Client: The target is an NADP-dependent oxidoreductase domain-containing protein from leotiomyceta, with this sequence: MPALIYGTAWKKENTRELVRQALLTGFRGIDTAAQPKHYREDLVGRGIADAMRQNGIKREDLYIQTKYTSTNGQDRSNMPYDANSSISEQVRASVASSLRNFAHTAELPEQVYIDCLVLHSPLPTQSQTFEAWQAMESFVPKHVRTIGISNVYHLPVLTALYEVASVKPRVVQNRFYRDTGHDKEVRAFCEDKGITYQSFWTLTANPDLLRSQAVQHIATYVGVAPPVALYGLVLSLGNVSILDGTTSAEHMKADLEGVNAVRSWLLANDEKAIEVRNAFAALLE

The starting minibinder is: LLGEEFIYGLQLQMQQIEEVFIGYLNYAKDPGAWGDKPLETILSLDLDEKLKEYKKLVKEFEKKYKKNPKLKKRIKDAKELYKEFKKEYEKRKK

Folding the sequences together gives this model.
Amino acid sequence: MPALIYGTAWKKENTRELVRQALLTGFRGIDTAAQPKHYREDLVGRGIADAMRQNGIKREDLYIQTKYTSTNGQDRSNMPYDANSSISEQVRASVASSLRNFAHTAELPEQVYIDCLVLHSPLPTQSQTFEAWQAMESFVPKHVRTIGISNVYHLPVLTALYEVASVKPRVVQNRFYRDTGHDKEVRAFCEDKGITYQSFWTLTANPDLLRSQAVQHIATYVGVAPPVALYGLVLSLGNVSILDGTTSAEHMKADLEGVNAVRSWLLANDEKAIEVRNAFAALLE
Amino acid sequence: LLGEEFIYGLQLQMQQIEEVFIGYLNYAKDPGAWGDKPLETILSLDLDEKLKEYKKLVKEFEKKYKKNPKLKKRIKDAKELYKEFKKEYEKRKK
Repeated sequence: MPALIYGTAWKKENTRELVRQALLTGFRGIDTAAQPKHYREDLVGRGIADAMRQNGIKREDLYIQTKYTSTNGQDRSNMPYDANSSISEQVRASVASSLRNFAHTAELPEQVYIDCLVLHSPLPTQSQTFEAWQAMESFVPKHVRTIGISNVYHLPVLTALYEVASVKPRVVQNRFYRDTGHDKEVRAFCEDKGITYQSFWTLTANPDLLRSQAVQHIATYVGVAPPVALYGLVLSLGNVSILDGTTSAEHMKADLEGVNAVRSWLLANDEKAIEVRNAFAALLE
Repeated sequence: LLGEEFIYGLQLQMQQIEEVFIGYLNYAKDPGAWGDKPLETILSLDLDEKLKEYKKLVKEFEKKYKKNPKLKKRIKDAKELYKEFKKEYEKRKK
């Protein structure tokens, strides 16, 4: 799992070029969704293929993640399935649509695969959530290698799913922000179960963390911008990846190089690293 | 039930637009902030359309869930965010 995963929400017609540019800069993870309202998954697939042709990037070097989005997250006039079909049929149609969008990442259609399929949000009931999950499980391991869930902020919802799932979640993807105590309990459960926690809105939701002494200290000592220092500290919480949605080639490079520099600094400065990480963790209440 | 009833119909759509509005408001407070939704990405969206859409979603959410006391605060917070974003967005359009 890459430390930084390129986020593609809201990029519209620029999606193809931004994805190509991110991969050429050094990103190896891409996150998208089968939600045409907010994601151009079709252009993500084309951008990946462009980068593979131009730079010789192999499919096995990439982490491609997409989502099934229930009807509650869709625009009925533009969605990848029949809104009146069963949840199981919606999932199957959604995955089929995603595999078509990624067709150019393989030589033959039967070779197309997704590294992780994410349930974009729990459905309104436990029974509906489990139905969607079971349909997602049916694609593992051939066309989908792993499955995960996003927007699961209540630990009982996550633990109930984990207990009944035949294929356990490998990913939890959540907004990292104060209102949920930065998912402290959810992150502890993920760490205990070997589930990767994927932070989104890491910068946008956290202006106070960006201005914190812990982040400013790292920024000064490592010589990186505060956003890169915040990424580095969030990665240092353990078993975390970050969605990075920058549209600047300069920031793409700074983010990739800078998180490595922060990691190296934390490894080389045992006592100071412990102090800074503890100060940072104290801010995540 | 499986904990709090945060996962009601329309919630994901509302949350995704709220991310845009909160990002915009954060840039209004700190124009030099480097966000994971950069200001140029936020400004590339049709924010007038998002404002209309969010108002409609909040009305629909309220109509569906107004009798659920657990969701009174959620509805109030959504209306408050709408007003705050609209005020700042219209001020800066000048």

Consultant: Every structure and binding outcome here is a computed prediction, untested by experiment.

Client: The first round is p.Phe6Tyr/p.Gln13Lys. The binder's loop residue Phe6 has no steady partner, while Gln13, in helix 1, rests against target Asn72 and hydrogen-bonds to its backbone. Does the pair damage binding?

Consultant: It does; predicted binding suffers badly, and the start remains the baseline. The binder has no reliable placement, so there are no new contacts to read. Losing the Asn72 bond may matter, but the two changes cannot be separated.

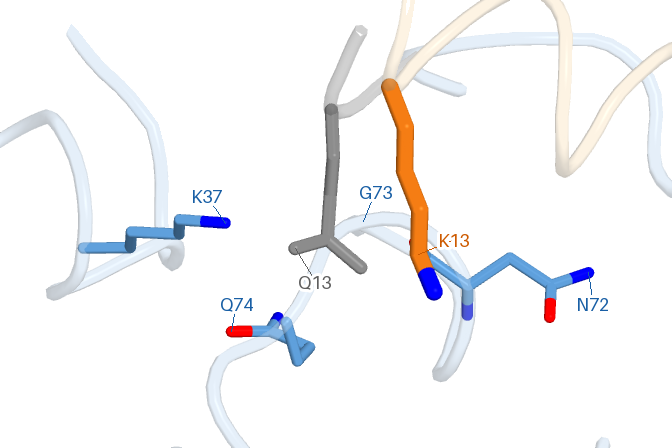
Binder change p.Gln13Lys near target Lys37, Asn72, Gly73 and Gln74, with the old side chain gray, the new one orange and target residues blue. Each close-up shows one of several predicted models, with close polar atoms joined by dashes; the text goes by what most predictions agree on, which may be fewer bonds.

Client: Binder Glu19, in helix 1, forms a salt bridge with target Arg175 and both touches and hydrogen-bonds to Trp201. Is p.Glu19Tyr a gain or a loss?

Consultant: Seemingly a large loss, so the baseline stands. The prediction settles on no convincing complex. Tyrosine is bulkier and lacks the negative charge, and either difference could be responsible.

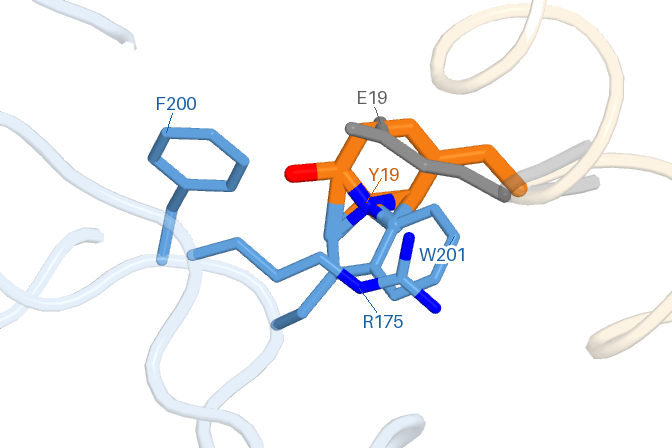
Binder change p.Glu19Tyr beside target Arg175, Phe200 and Trp201.

Client: In the model, does p.Glu19Phe, replacing that same partner of Arg175 and Trp201, tighten or loosen the complex?

Consultant: It loosens the modelled complex, again leaving the binder's position uncertain, and Glu19 stays. Both aromatic rings fare poorly, which suggests that the site prefers a slimmer, polar side chain despite the neighboring tryptophan.

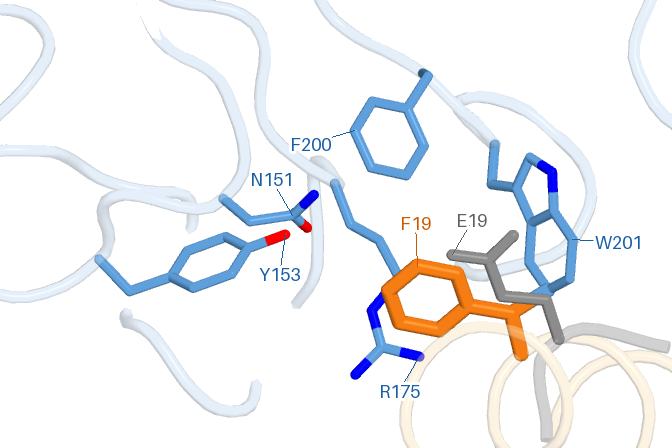
Binder change p.Glu19Phe among target Asn151, Tyr153, Arg175, Phe200 and Trp201.

Client: The binder's loop residue Asp36 lies against target Trp201 and Leu203, hydrogen-bonding to the backbone from Thr202 to Thr204 and to the Thr204 side chain. Is it correct that p.Asp36Asn outperforms the baseline?

Consultant: Correct; it is predicted to bind better and becomes the baseline. Asn36 keeps those bonds and also leans on Thr204, as does binder Ile22. Binder Gln15 gains a bond to target Asn151, while contacts with target Val228, Thr246 and Thr247 drop away. A similarly shaped amide apparently serves this backbone without needing a charge.

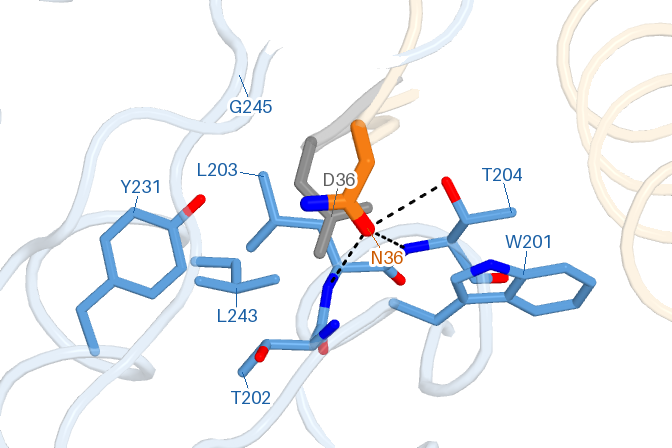
Binder change p.Asp36Asn with target Trp201 through Thr204, Tyr231, Leu243 and Gly245.

Client: In binder helix 1, Leu12 touches target His120 and Ser121, and Gln13 touches Asn72 and Gly73 while bonding to the Asn72 backbone. Assess whether p.Leu12Tyr/p.Gln13Met damages binding.

Consultant: It does, severely, in the prediction, and neither change is kept. No dependable arrangement emerges. Tyrosine may crowd the leucine's site, and methionine cannot donate glutamine's hydrogen bond. Both pairs that replace Gln13 do badly, though neither isolates it.

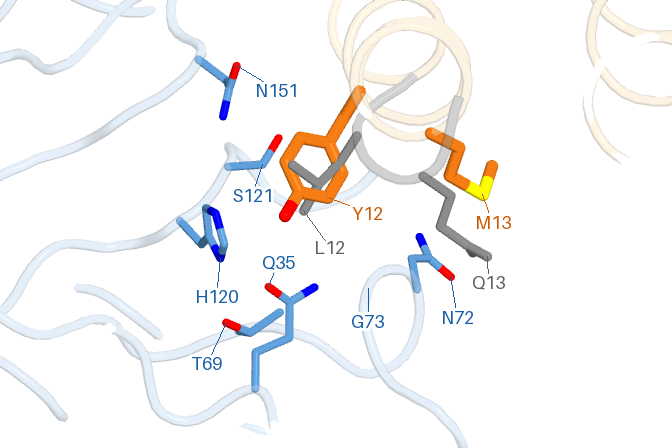
Binder changes p.Leu12Tyr/p.Gln13Met near target Asn72, Gly73, His120 and Ser121.

Client: Trp34, in a binder loop, sits against target Ala225 and Pro227. Do you see p.Trp34Arg as a gain or a loss?

Consultant: A predicted gain, and it is carried forward. Arg34 lies along target Leu203, Pro227 and His251, hydrogen-bonds to His251, and forms salt bridges with Asp244 and Asp255. Its long stem probably preserves the packing while its positive tip pairs with acids that tryptophan cannot balance.

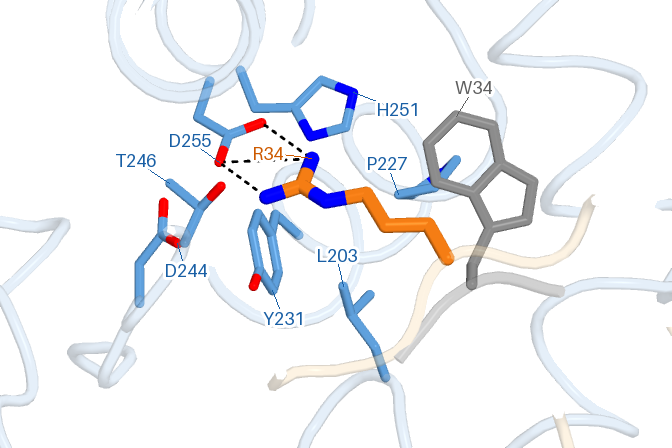
Binder change p.Trp34Arg with target Leu203, Pro227, Asp244, His251 and Asp255.

Client: The binder's loop residue Ile7 has no lasting contact, and Asn36 holds the target stretch from Trp201 to Thr204. Does p.Ile7Asp/p.Asn36Asp tighten or loosen the modelled complex?

Consultant: It tightens the modelled complex greatly, and both changes enter the baseline. Asp7 hydrogen-bonds to target Asn72, while Asp36 keeps the asparagine's contacts. Binder Glu5 now meets target Pro124 and Thr125, and binder Tyr8 meets Leu123, although Leu12 leaves target Ser121. The new contacts cluster around Asp7, hinting that it anchors this end of the binder, but the round does not test it alone.

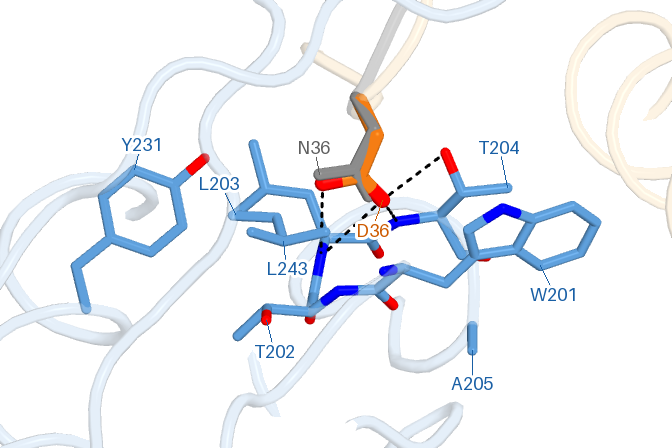
Binder change p.Asn36Asp beside target Trp201 through Ala205, Tyr231 and Leu243.

Client: Binder Gln16, in helix 1, hydrogen-bonds to target Gln35 and His38 and rests on the latter. Glu53, in helix 3, forms a salt bridge with target Lys37. Does p.Gln16Leu/p.Glu53Leu outperform the baseline?

Consultant: No; it is predicted to underperform by a wide margin and is set aside. Leu16 still touches His38 but makes neither bond, and Leu53 has no steady partner. Stripping polar interactions from two sites at once is the likely cost.

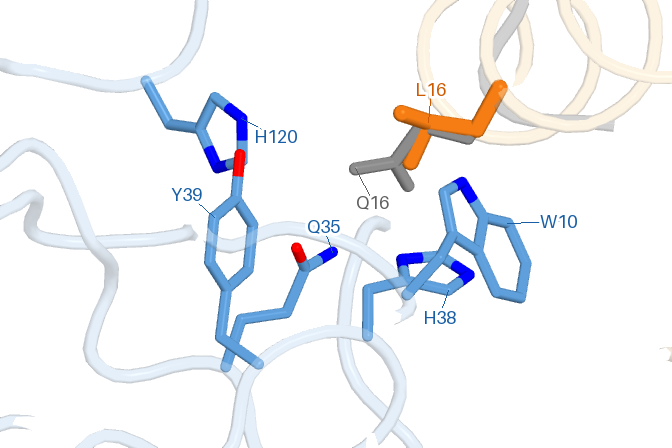
Binder change p.Gln16Leu among target Trp10, Gln35, His38, Tyr39 and His120.

Client: Does p.Gln16Met alone, replacing that same partner of Gln35 and His38, damage binding?

Consultant: It doesn't; predicted binding is stable, and the baseline keeps Gln16. Met16 nestles against target Trp10 and His38, and its backbone bonds to Trp10. The glutamine's bonds therefore seem replaceable, perhaps by flexible packing. The previous loss may reflect leucine's branched shape, the missing salt bridge, or both.

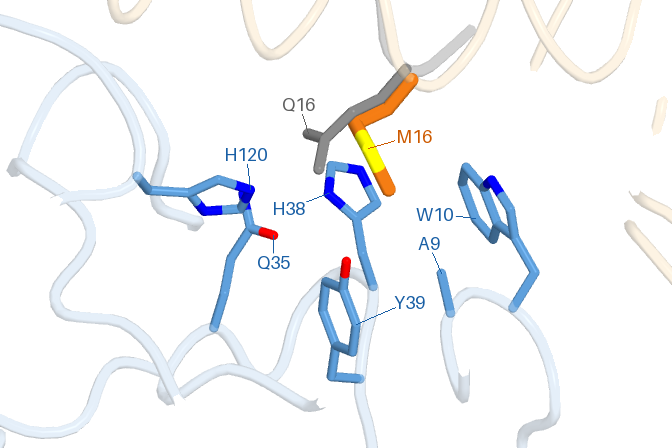
Binder change p.Gln16Met with target Ala9, Trp10, Gln35 and His38.

Client: Ala33, in a binder loop, makes no consistent contact. Is p.Ala33Phe a gain or a loss?

Consultant: Seemingly neither; the prediction is a wash, so the baseline is unchanged. Phe33 reaches target Pro207 and Leu210, a reasonable nonpolar setting for a ring. The contacts do not explain why no benefit follows.

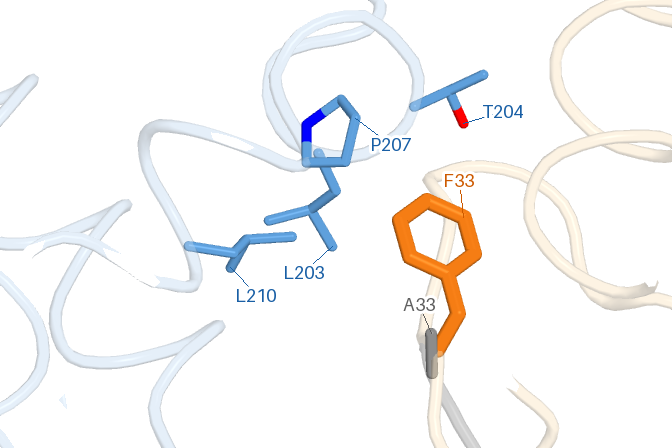
Binder change p.Ala33Phe near target Leu203, Thr204, Pro207 and Leu210.

Client: Leu1, at the binder's tip, only grazes target His154. Does p.Leu1Met tighten or loosen the complex?

Consultant: Neither; modelled binding is about the same, and Leu1 stays. Met1 settles against His154, and binder Gln15 picks up target Arg175. A chain end may be too mobile for extra packing to count for much.

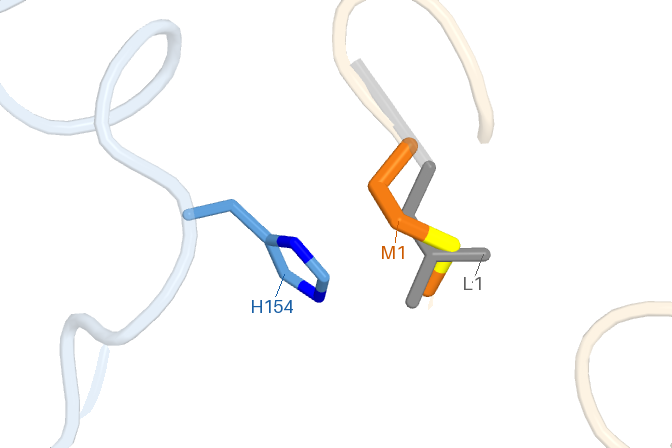
Binder change p.Leu1Met beside target His154.

Client: The binder's loop residue Glu5 rests on target Pro124 and Thr125. Is it fair to say that p.Glu5Val beats the baseline?

Consultant: No; predicted performance is on par, and Glu5 remains. Val5 keeps Pro124 and lets go of Thr125, suggesting that neither that contact nor the charge contributes much.

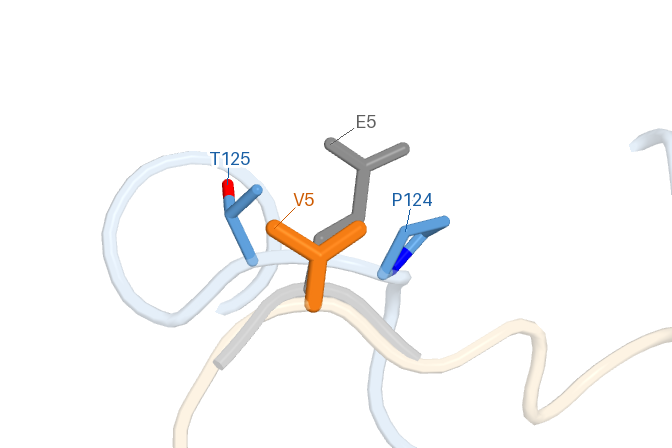
Binder change p.Glu5Val next to target Pro124 and Thr125.

Client: In the same loop, binder Asp7 hydrogen-bonds to target Asn72. Assess whether p.Asp7Lys damages binding.

Consultant: It does; computed binding suffers, so Asp7 is retained. Lys7 finds no stable partner, and binder Leu2, Glu5 and Tyr8 lose target Pro156, Pro124 and Leu123, respectively. Lysine's charged tip cannot accept a hydrogen bond as aspartate does, which fits the idea that Asp7 steadies the whole segment.

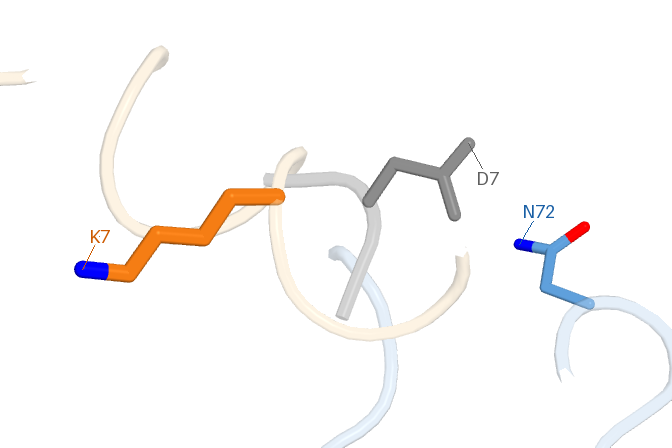
Binder change p.Asp7Lys with target Asn72.

Client: Binder Ala33 still has no regular partner, and Pro38, in the same loop, touches target Thr247. Is p.Ala33Phe/p.Pro38Asp a gain or a loss?

Consultant: A gain, by the prediction, and the pair joins the baseline. Phe33 covers target Thr204, Pro207 and Leu210. Asp38 hydrogen-bonds to the Thr246 and Thr247 side chains and the backbone of Thr247 and Ser248. Binder Gln15 gains target Arg175, Phe200 and Trp201, while Glu19 loses its bond to Trp201. Since Phe33 alone is neutral, Asp38 probably makes the difference, alone or with the ring, by accepting bonds that proline's side chain cannot.

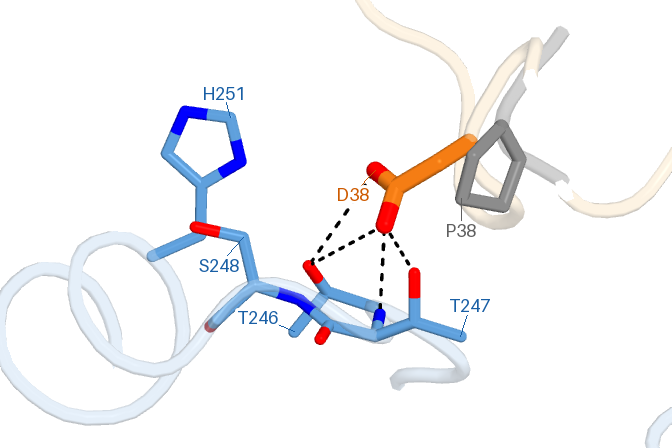
Binder change p.Pro38Asp near target Thr246, Thr247, Ser248 and His251.

Client: Binder Ile22, in helix 1, contacts target Trp201 and Thr204, and Asp38 bonds along Thr246 to Ser248. Does p.Ile22Leu/p.Asp38His outperform the baseline?

Consultant: No; expected binding is on par, and the baseline holds. Leu22 keeps only Trp201. His38 bonds to Thr246 and lies against Thr246, Thr247 and His251, while binder Arg34 loses its bond to His251. Added packing may offset the lost bonds, though the changes could mask each other.

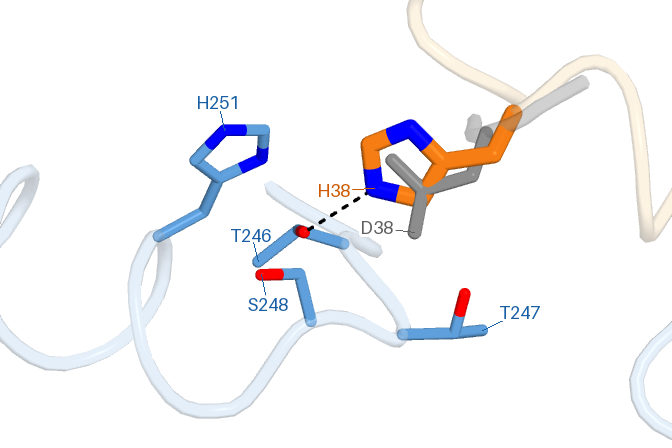
Binder change p.Asp38His beside target Thr246, Thr247, Ser248 and His251.

Client: Which design is best overall?

Consultant: The one from round fourteen, which carries p.Ile7Asp/p.Ala33Phe/p.Trp34Arg/p.Pro38Asp relative to the start. Its interface is confidently modelled, and its predicted binding is far better than the start's. Its sequence is: LLGEEFDYGLQLQMQQIEEVFIGYLNYAKDPGFRGDKDLETILSLDLDEKLKEYKKLVKEFEKKYKKNPKLKKRIKDAKELYKEFKKEYEKRKK

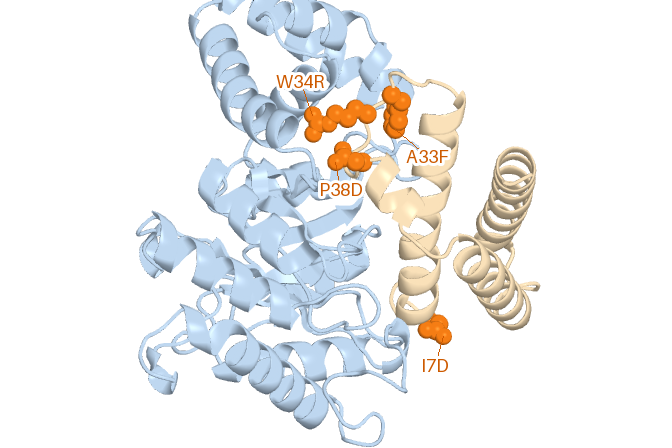
The whole final complex, with the target pale blue, the binder pale orange and side chains that differ from the start as orange spheres.

Client: What does this target want from a binder?

Consultant: The predictions favor polar anchors in the binder's loops: aspartate at 7 for target Asn72, arginine at 34 for Asp244 and Asp255, and aspartate or asparagine at 36 for the Thr202 to Thr204 backbone. Position 38 suits a hydrogen-bonding partner for the target's Thr246 loop, with aspartate in the best design and histidine tolerated alongside Leu22.

On the helices, they favor glutamate at 19 beside target Trp201, and glutamine or methionine at 16 against His38. Binder Leu12, Gln13 and Glu53 seem worth keeping, though that evidence comes only from paired changes. Positions 1, 5 and 33 tolerate the alternatives tried, so extra nonpolar contact need not help. The predictions argue against aromatic rings at 19, lysine at 7, and leucines at 16 and 53 together.